The target is the calponin-homology domain of the Arabidopsis thaliana kinesin-like protein KIN-14H: DLRRYEAARWVRNTLGVVGGRDLPADPSEEDFRIALRSGILLCNVLNRVKPGAVPKVVEAPNDPLVNQDGAALSAFQYFENLRNFLVFVEEMGIPTFEVSDFEKGGKSARIVECVLALKSYRE

Our starting design is a minibinder of 63 residues: MSRLERQFVDLLAMAKQRLLDYLAANPGPGNRREVEEAIAHLERRHPEFAAEVRARERRRARQ

Computed backbone of the complex, before any changes:
Amino acid sequence: DLRRYEAARWVRNTLGVVGGRDLPADPSEEDFRIALRSGILLCNVLNRVKPGAVPKVVEAPNDPLVNQDGAALSAFQYFENLRNFLVFVEEMGIPTFEVSDFEKGGKSARIVECVLALKSYRE
Amino acid sequence: MSRLERQFVDLLAMAKQRLLDYLAANPGPGNRREVEEAIAHLERRHPEFAAEVRARERRRARQ
């Protein structure tokens, strides 16, 4: 739990009040996964560590033809952000996670370690 | 296929399935067209991964 809280607080501090507002400071594993599964916060903190790492972070669907609720929009959003994040992080040689870690019942540990590795890399 | 490439194939398959699940829950010709266009758009952006997803679908259909 403590490492998850450290990771969450670093993300919030790095992105500021507006940028980090969707991530609680002391999140449960589920809250942590839900806040990060869109890839938006992950890409934004990566860009603070390595400016330009993900040049375009998808914050809303780029395909206006999809006129569904947020579940369908999230599917497009998650794919591009998480793909771009993992490609860059893999090239950095730091610990990665699997996309299945964001599924219900998944554990947050690998995601937490990836975030803390980014924190250490910056420092 | 590398581990990272496999993860992207899995992610694409998940995204496609979520759109199909939405259509199954909300049927209609307008929703069908939009879901099909969204899937086509996603697959055009990632043709190598889309090809592997289609290959998986063909293997499952043959059993």

Let's look at the site. Its center is a hydrophobic, helical stretch of the target, carrying Phe76, Tyr78, Phe79, Leu82, Leu86 and Val87, with Val99 nearby. The charged residues Glu80, Arg83, Glu90 and Glu103 lie among and around these, and Ala71, Ala72 and a loop bearing Asp69 mark one end. The binder meets this surface with two helices.

Every structure and every change in binding we discuss is a prediction, with no measurement behind it. We compare each mutant with the parent, meaning the best design so far.

## Mutant 1: L4W

We begin in the binder's first helix with L4W, and predicted affinity is lower. Leu4 rests against the target's Leu86, Val87 and Glu90. With tryptophan, the binder cannot be placed reliably, so crowding by the larger ring is only a guess.

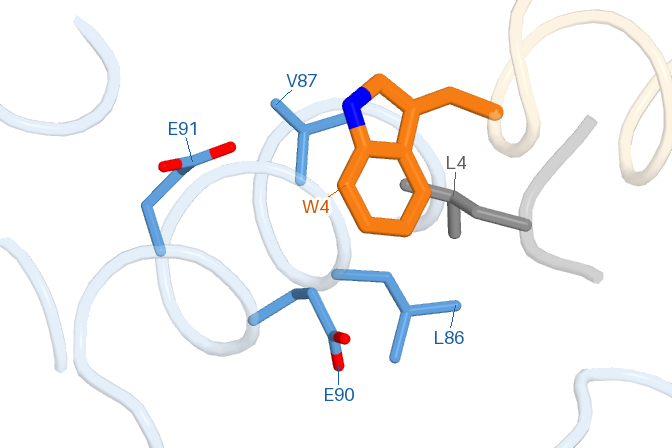
L4W beside target Leu86, Val87 and Glu90, with the old side chain gray, the new one orange and target residues blue. Dashes in these pictures mark polar contacts in a single prediction; the description keeps to bonds found in a majority of the models.

## Mutant 2: E34Y and H46L

Pairing E34Y, in the second helix, with H46L, in the following loop, is computed to be unfavorable. In the parent, Glu34 touches target Leu65, and His46 lies against target Phe79 and Arg83. The mutant's structure is uncertain, and this pair alone cannot tell us which substitution matters.

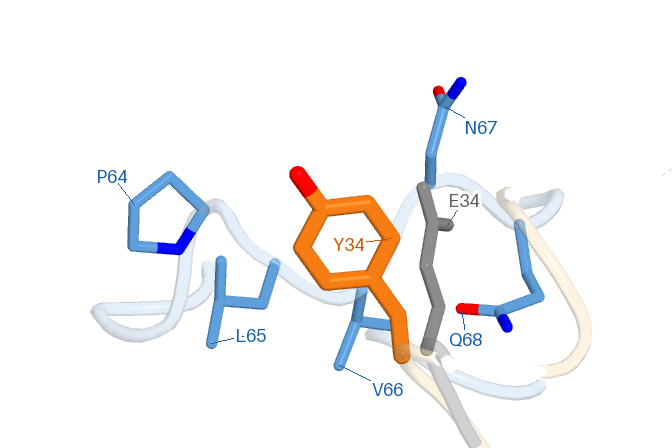
E34Y, overlaid on the parent's pose, near target Leu65, Val66 and Asn67.

## Mutant 3: H46L

Now take H46L alone: the predicted effect is negative. We have no dependable model of the leucine, but histidine's polar ring may be a better neighbor for the target's aromatic Phe79 and charged Arg83.

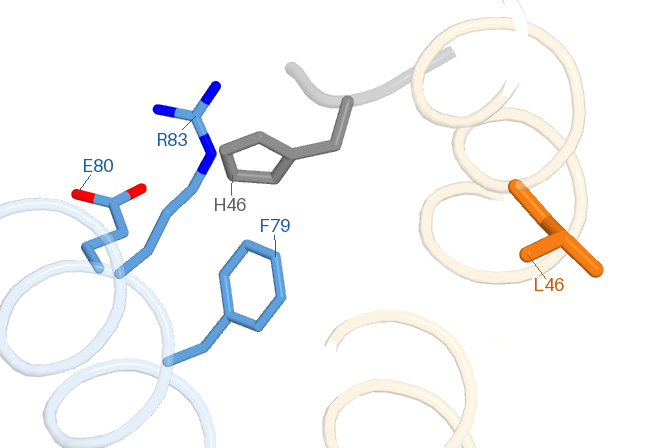
H46L, overlaid on the parent's pose, with target Phe79, Glu80 and Arg83.

## Mutant 4: M14I and H46L

With M14I in the first helix alongside H46L, predicted affinity is lower. Binder Met14 contacts target Glu103; where isoleucine would sit is unclear. H46L could account for the loss by itself, so we learn little about position 14.

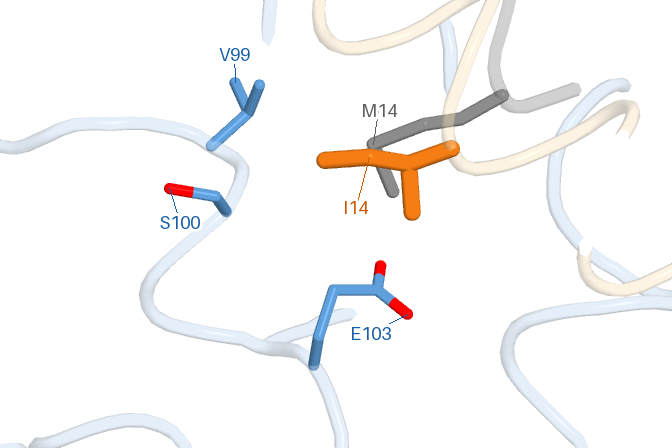
M14I with target Val99, Ser100 and Glu103.

## Mutant 5: Q7R and Y22S

Two first-helix substitutions, Q7R and Y22S, leave predicted affinity about the same. The parent's Gln7 touches target Glu98 and hydrogen bonds to the backbone of Val99, while its Tyr22 meets target Asp69. Without a trustworthy pose, we cannot tell whether both changes are neutral or they cancel.

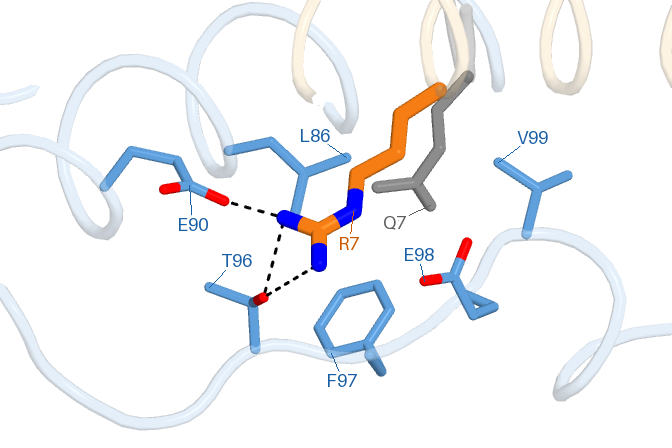
Q7R near target Glu90, Glu98 and Val99.

## Mutant 6: Y22S and H46L

For Y22S with H46L, the predicted effect is negative. The binder gives up the rings that meet target Asp69, Phe79 and Arg83, and no clear arrangement emerges. Every mutant containing H46L has fallen behind, which suggests keeping the histidine. Our parent is still the starting design.

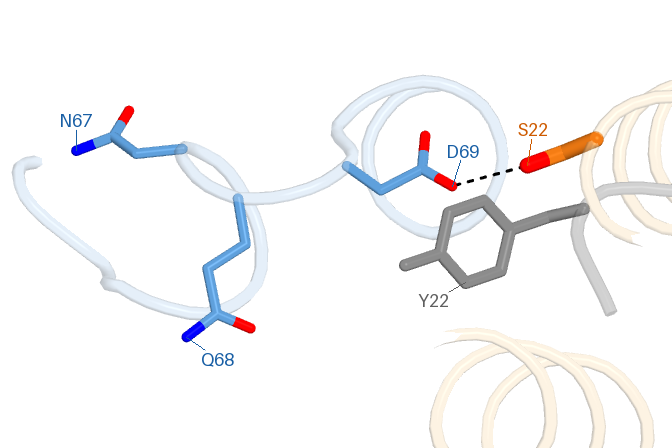
Y22S beside target Asn67, Gln68 and Asp69.

## Mutant 7: M14V and R18M

Next come M14V and R18M, a turn apart on the first helix, and predicted affinity is much higher. Val14 keeps the contact with target Glu103 and adds Tyr78. Where Arg18 meets only Tyr78, Met18 also lies against target Ser74 and Ala75.

The whole binder shifts, too. Its Gln7 gains a hydrogen bond to the backbone of target Phe97, its Asp10 reaches target Val99, and its Leu11 reaches target Arg83, although Leu4 leaves target Val87. Nonpolar side chains plausibly fit better around Tyr78, but the credit belongs to the pair. We carry both forward.

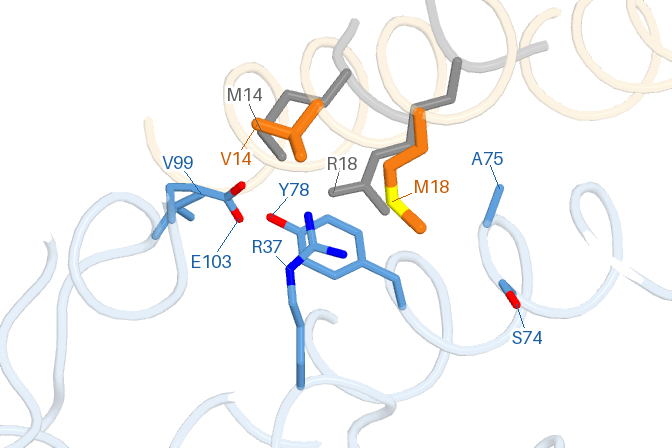
M14V and R18M with target Ser74, Ala75, Tyr78 and Glu103.

## Mutant 8: L11D

L11D, in the first helix, is computed to be strongly unfavorable. Look at what surrounds Leu11: the target's Tyr78, Phe79, Leu82, Arg83 and Val99. The mutant has no reliable pose, but burying a carboxylate in such a greasy pocket would probably be costly, since it must shed its water.

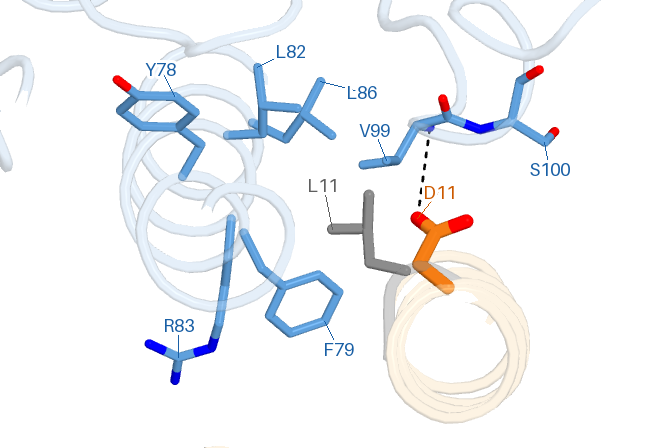
L11D among target Tyr78, Phe79, Leu82 and Val99.

## Mutant 9: Y22D

With Y22D, the predicted effect is positive. Tyrosine and aspartate both touch target Ala71, so the contacts don't explain the gain. We can say that this position does not seem to need a large ring. Asp22 joins the parent.

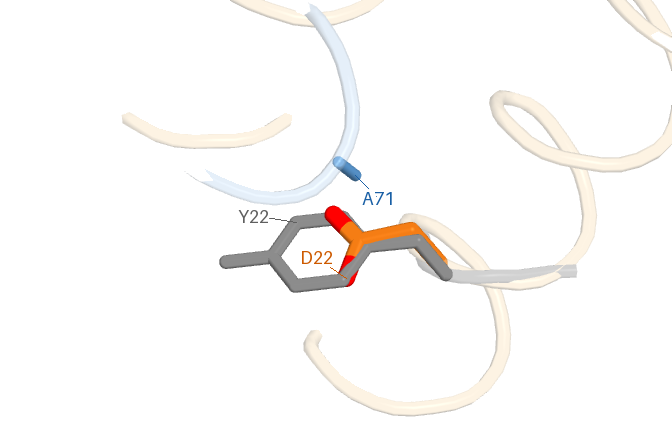
Y22D next to target Ala71.

## Mutant 10: Q7R and L19V

Combining Q7R with L19V, also in the first helix, is computed to be roughly neutral. Arg7 adds a salt bridge to target Glu90 and a hydrogen bond to Thr96, while losing the bond to Val99's backbone. Leu19 covers target Ala71, Ala72 and Ala75; the shorter valine keeps only Ala71, though binder Ala15 now meets Ala75. Gains and losses may offset each other, and the parent stays.

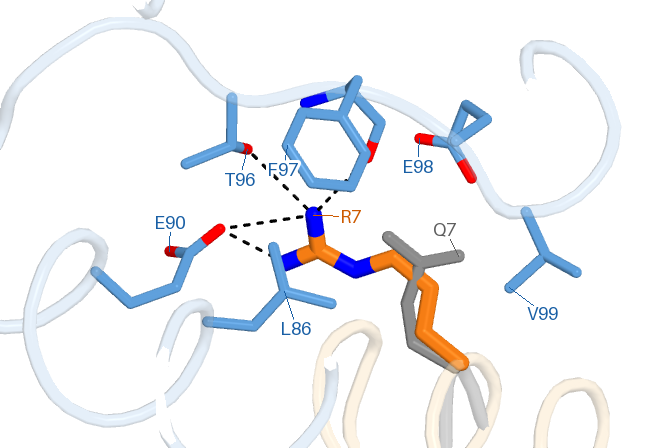
Q7R with target Glu90, Thr96, Phe97 and Val99.

## Mutant 11: F8E and L11D

When F8E and L11D come together in the first helix, predicted affinity is much lower. Phe8 lies across target Arg83, Leu86 and Val87, next to the pocket that binder Leu11 fills. The new contacts are uncertain, and since L11D causes a large loss alone, we cannot judge F8E.

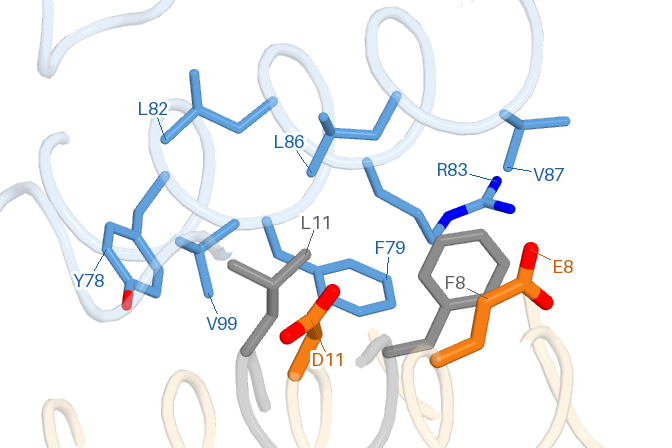
F8E and L11D with target Phe79, Arg83, Leu86 and Val87.

## Mutant 12: H41R

In the second helix, H41R makes little difference to predicted affinity. His41 leans on target Phe76, whereas arginine hydrogen bonds to the backbone of target Leu65. It looks like an even trade, and we keep the histidine.

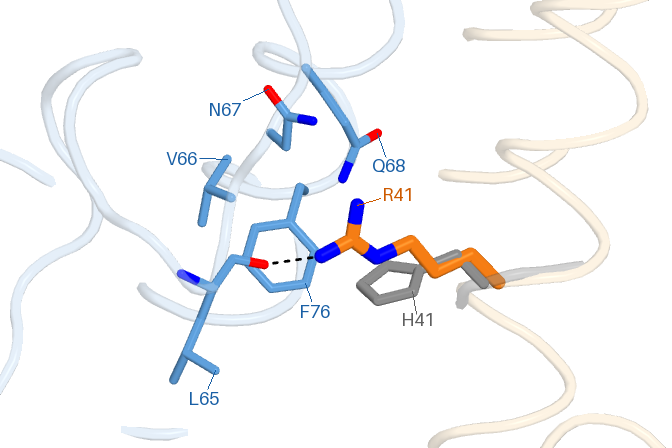
H41R with target Leu65 and Phe76.

## Mutant 13: Q7R and F8Q

Q7R together with F8Q is computed to be favorable. Arg7 again bonds to target Thr96 and the backbone of Phe97, and forms a salt bridge with Glu90, while binder Arg3 loses its own bridge to that glutamate. Gln8 gives up phenylalanine's contacts with target Leu86 and Val87, but stays against Arg83 and hydrogen bonds to it.

Polar partners appear to suit this charged part of the site, although neither substitution is tested alone. Both go into the parent.

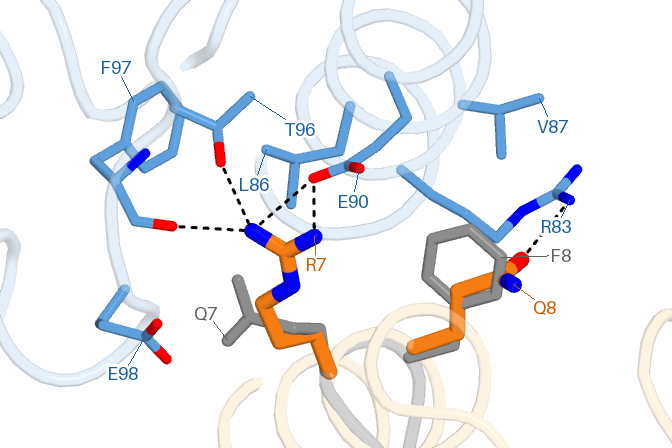
Q7R and F8Q with target Arg83, Glu90, Thr96 and Phe97.

## Mutant 14: E34H and L42Y

For E34H and L42Y, both in the second helix, the predicted effect is strongly negative. In this parent, Glu34 hydrogen bonds to target Asn67, despite the like charge of nearby Asp69; histidine finds no lasting partner. Leu42 sits against target Phe76 and Phe79, and tyrosine exchanges Phe79 for Leu73.

The binder also moves. Its Leu4 leaves target Leu86, Val87 and Glu90, and its Asp10 approaches the negative charge of target Glu103. That rearrangement may explain the loss, and either substitution could drive it.

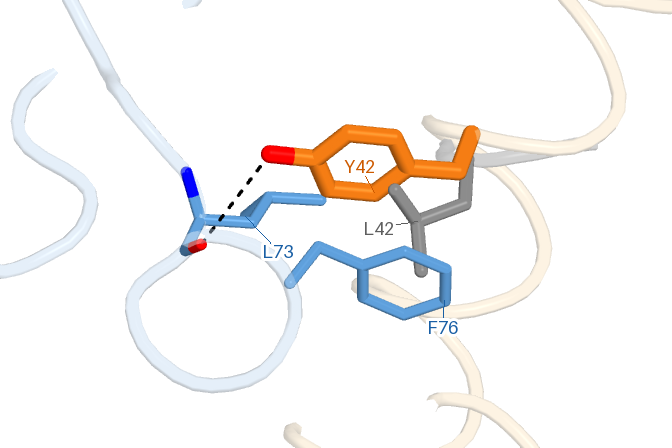
L42Y near target Leu73 and Phe76, with the parent overlaid on the new pose.

## Mutant 15: M18W and H41V

With M18W and H41V, one on each helix, predicted affinity is lower. Trp18 keeps target Ser74 and Tyr78 and reaches Arg37, but loses Ala75. Val41 still touches target Phe76. Perhaps a rigid ring fits less well than flexible methionine, though the smaller valine may contribute.

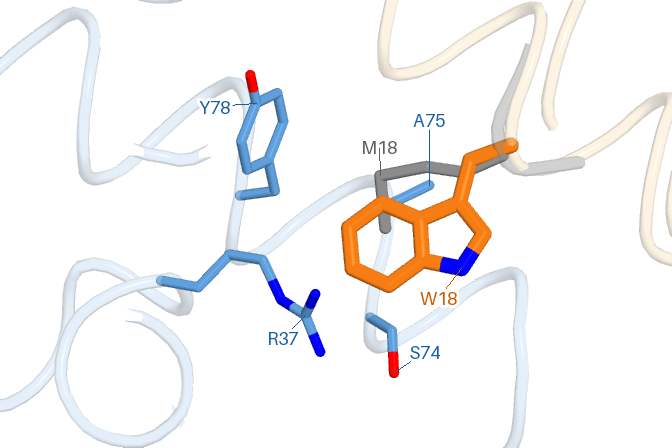
M18W with target Arg37, Ser74, Ala75 and Tyr78.

## Mutant 16: L12I and E34V

L12I in the first helix, with E34V in the second, is computed to be highly unfavorable. Leu12 rests on target Phe79, which isoleucine only grazes. Val34 cannot make the hydrogen bond to target Asn67 and merely brushes Asp69, Ala71 and Ala72.

Again the pose changes, with binder Leu4 losing its contacts and Asp10 nearing target Glu103. Both mutants that move this way replace Glu34, hinting that it holds the binder in position, but neither isolates it.

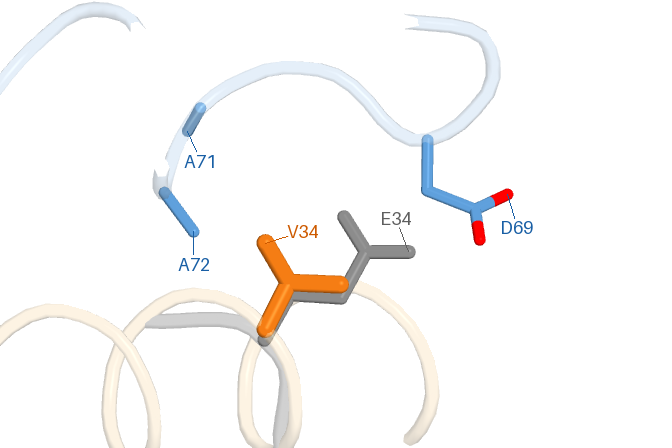
E34V near target Asp69, Ala71 and Ala72, with the parent overlaid on the new pose.

## Mutant 17: Q8D

Q8D has a negative predicted effect. Aspartate turns the hydrogen bond with target Arg83 into a salt bridge, which sounds attractive. However, binder Leu4 loses target Leu86 and Val87, and Arg7 loses its bond to the backbone of target Phe97. The shorter side chain may gain its charge pair at the expense of its neighbors.

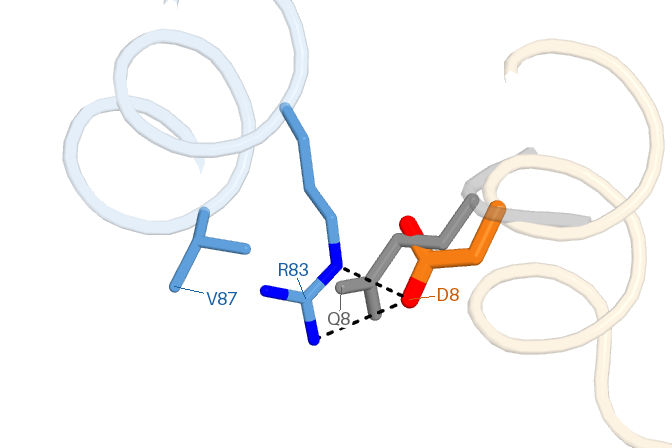
Q8D beside target Arg83 and Val87.

## What this target wants

The best design of the series carries Q7R, F8Q, M14V, R18M and Y22D. Its interface is modelled with confidence, and its predicted affinity is much higher than that of the starting design.

Here is its sequence: MSRLERRQVDLLAVAKQMLLDDLAANPGPGNRREVEEAIAHLERRHPEFAAEVRARERRRARQ

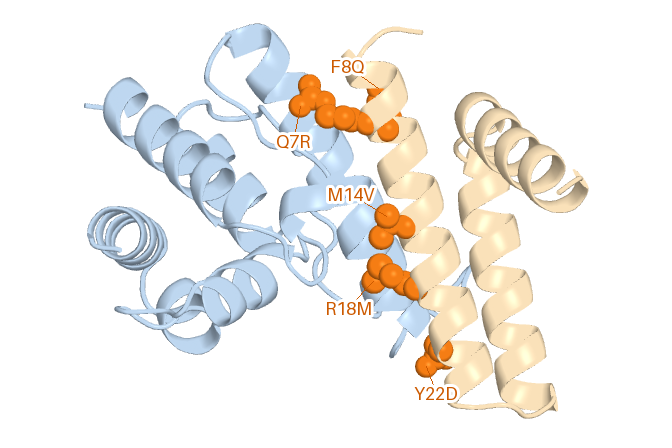
The final complex, with the target pale blue, the binder pale orange and side chains that differ from the start as orange spheres.

The predictions favor a nonpolar center. Binder Leu11 fills the pocket between target Tyr78, Phe79, Leu82 and Val99. Binder Val14 and Met18 flank Tyr78, Leu12 and Leu42 cover Phe79, and Leu4 and Leu19 extend the packing toward either end.

Around that center, they favor polar side chains with enough reach: Arg7 for target Glu90 and Thr96, Gln8 for target Arg83, Glu34 for target Asn67, and Arg45 and His46 for target Glu80. Aspartate is preferred to tyrosine at binder position 22, while position 41 accepts histidine or arginine.

They argue against aspartate at binder position 11 in particular, and against tryptophan at 4, aspartate at 8 and leucine at 46. The paired changes that remove Glu34 along with Leu12 or Leu42 also fare very poorly. So judge a new contact by the whole interface: even a salt bridge can come with lower predicted affinity when neighboring contacts give way.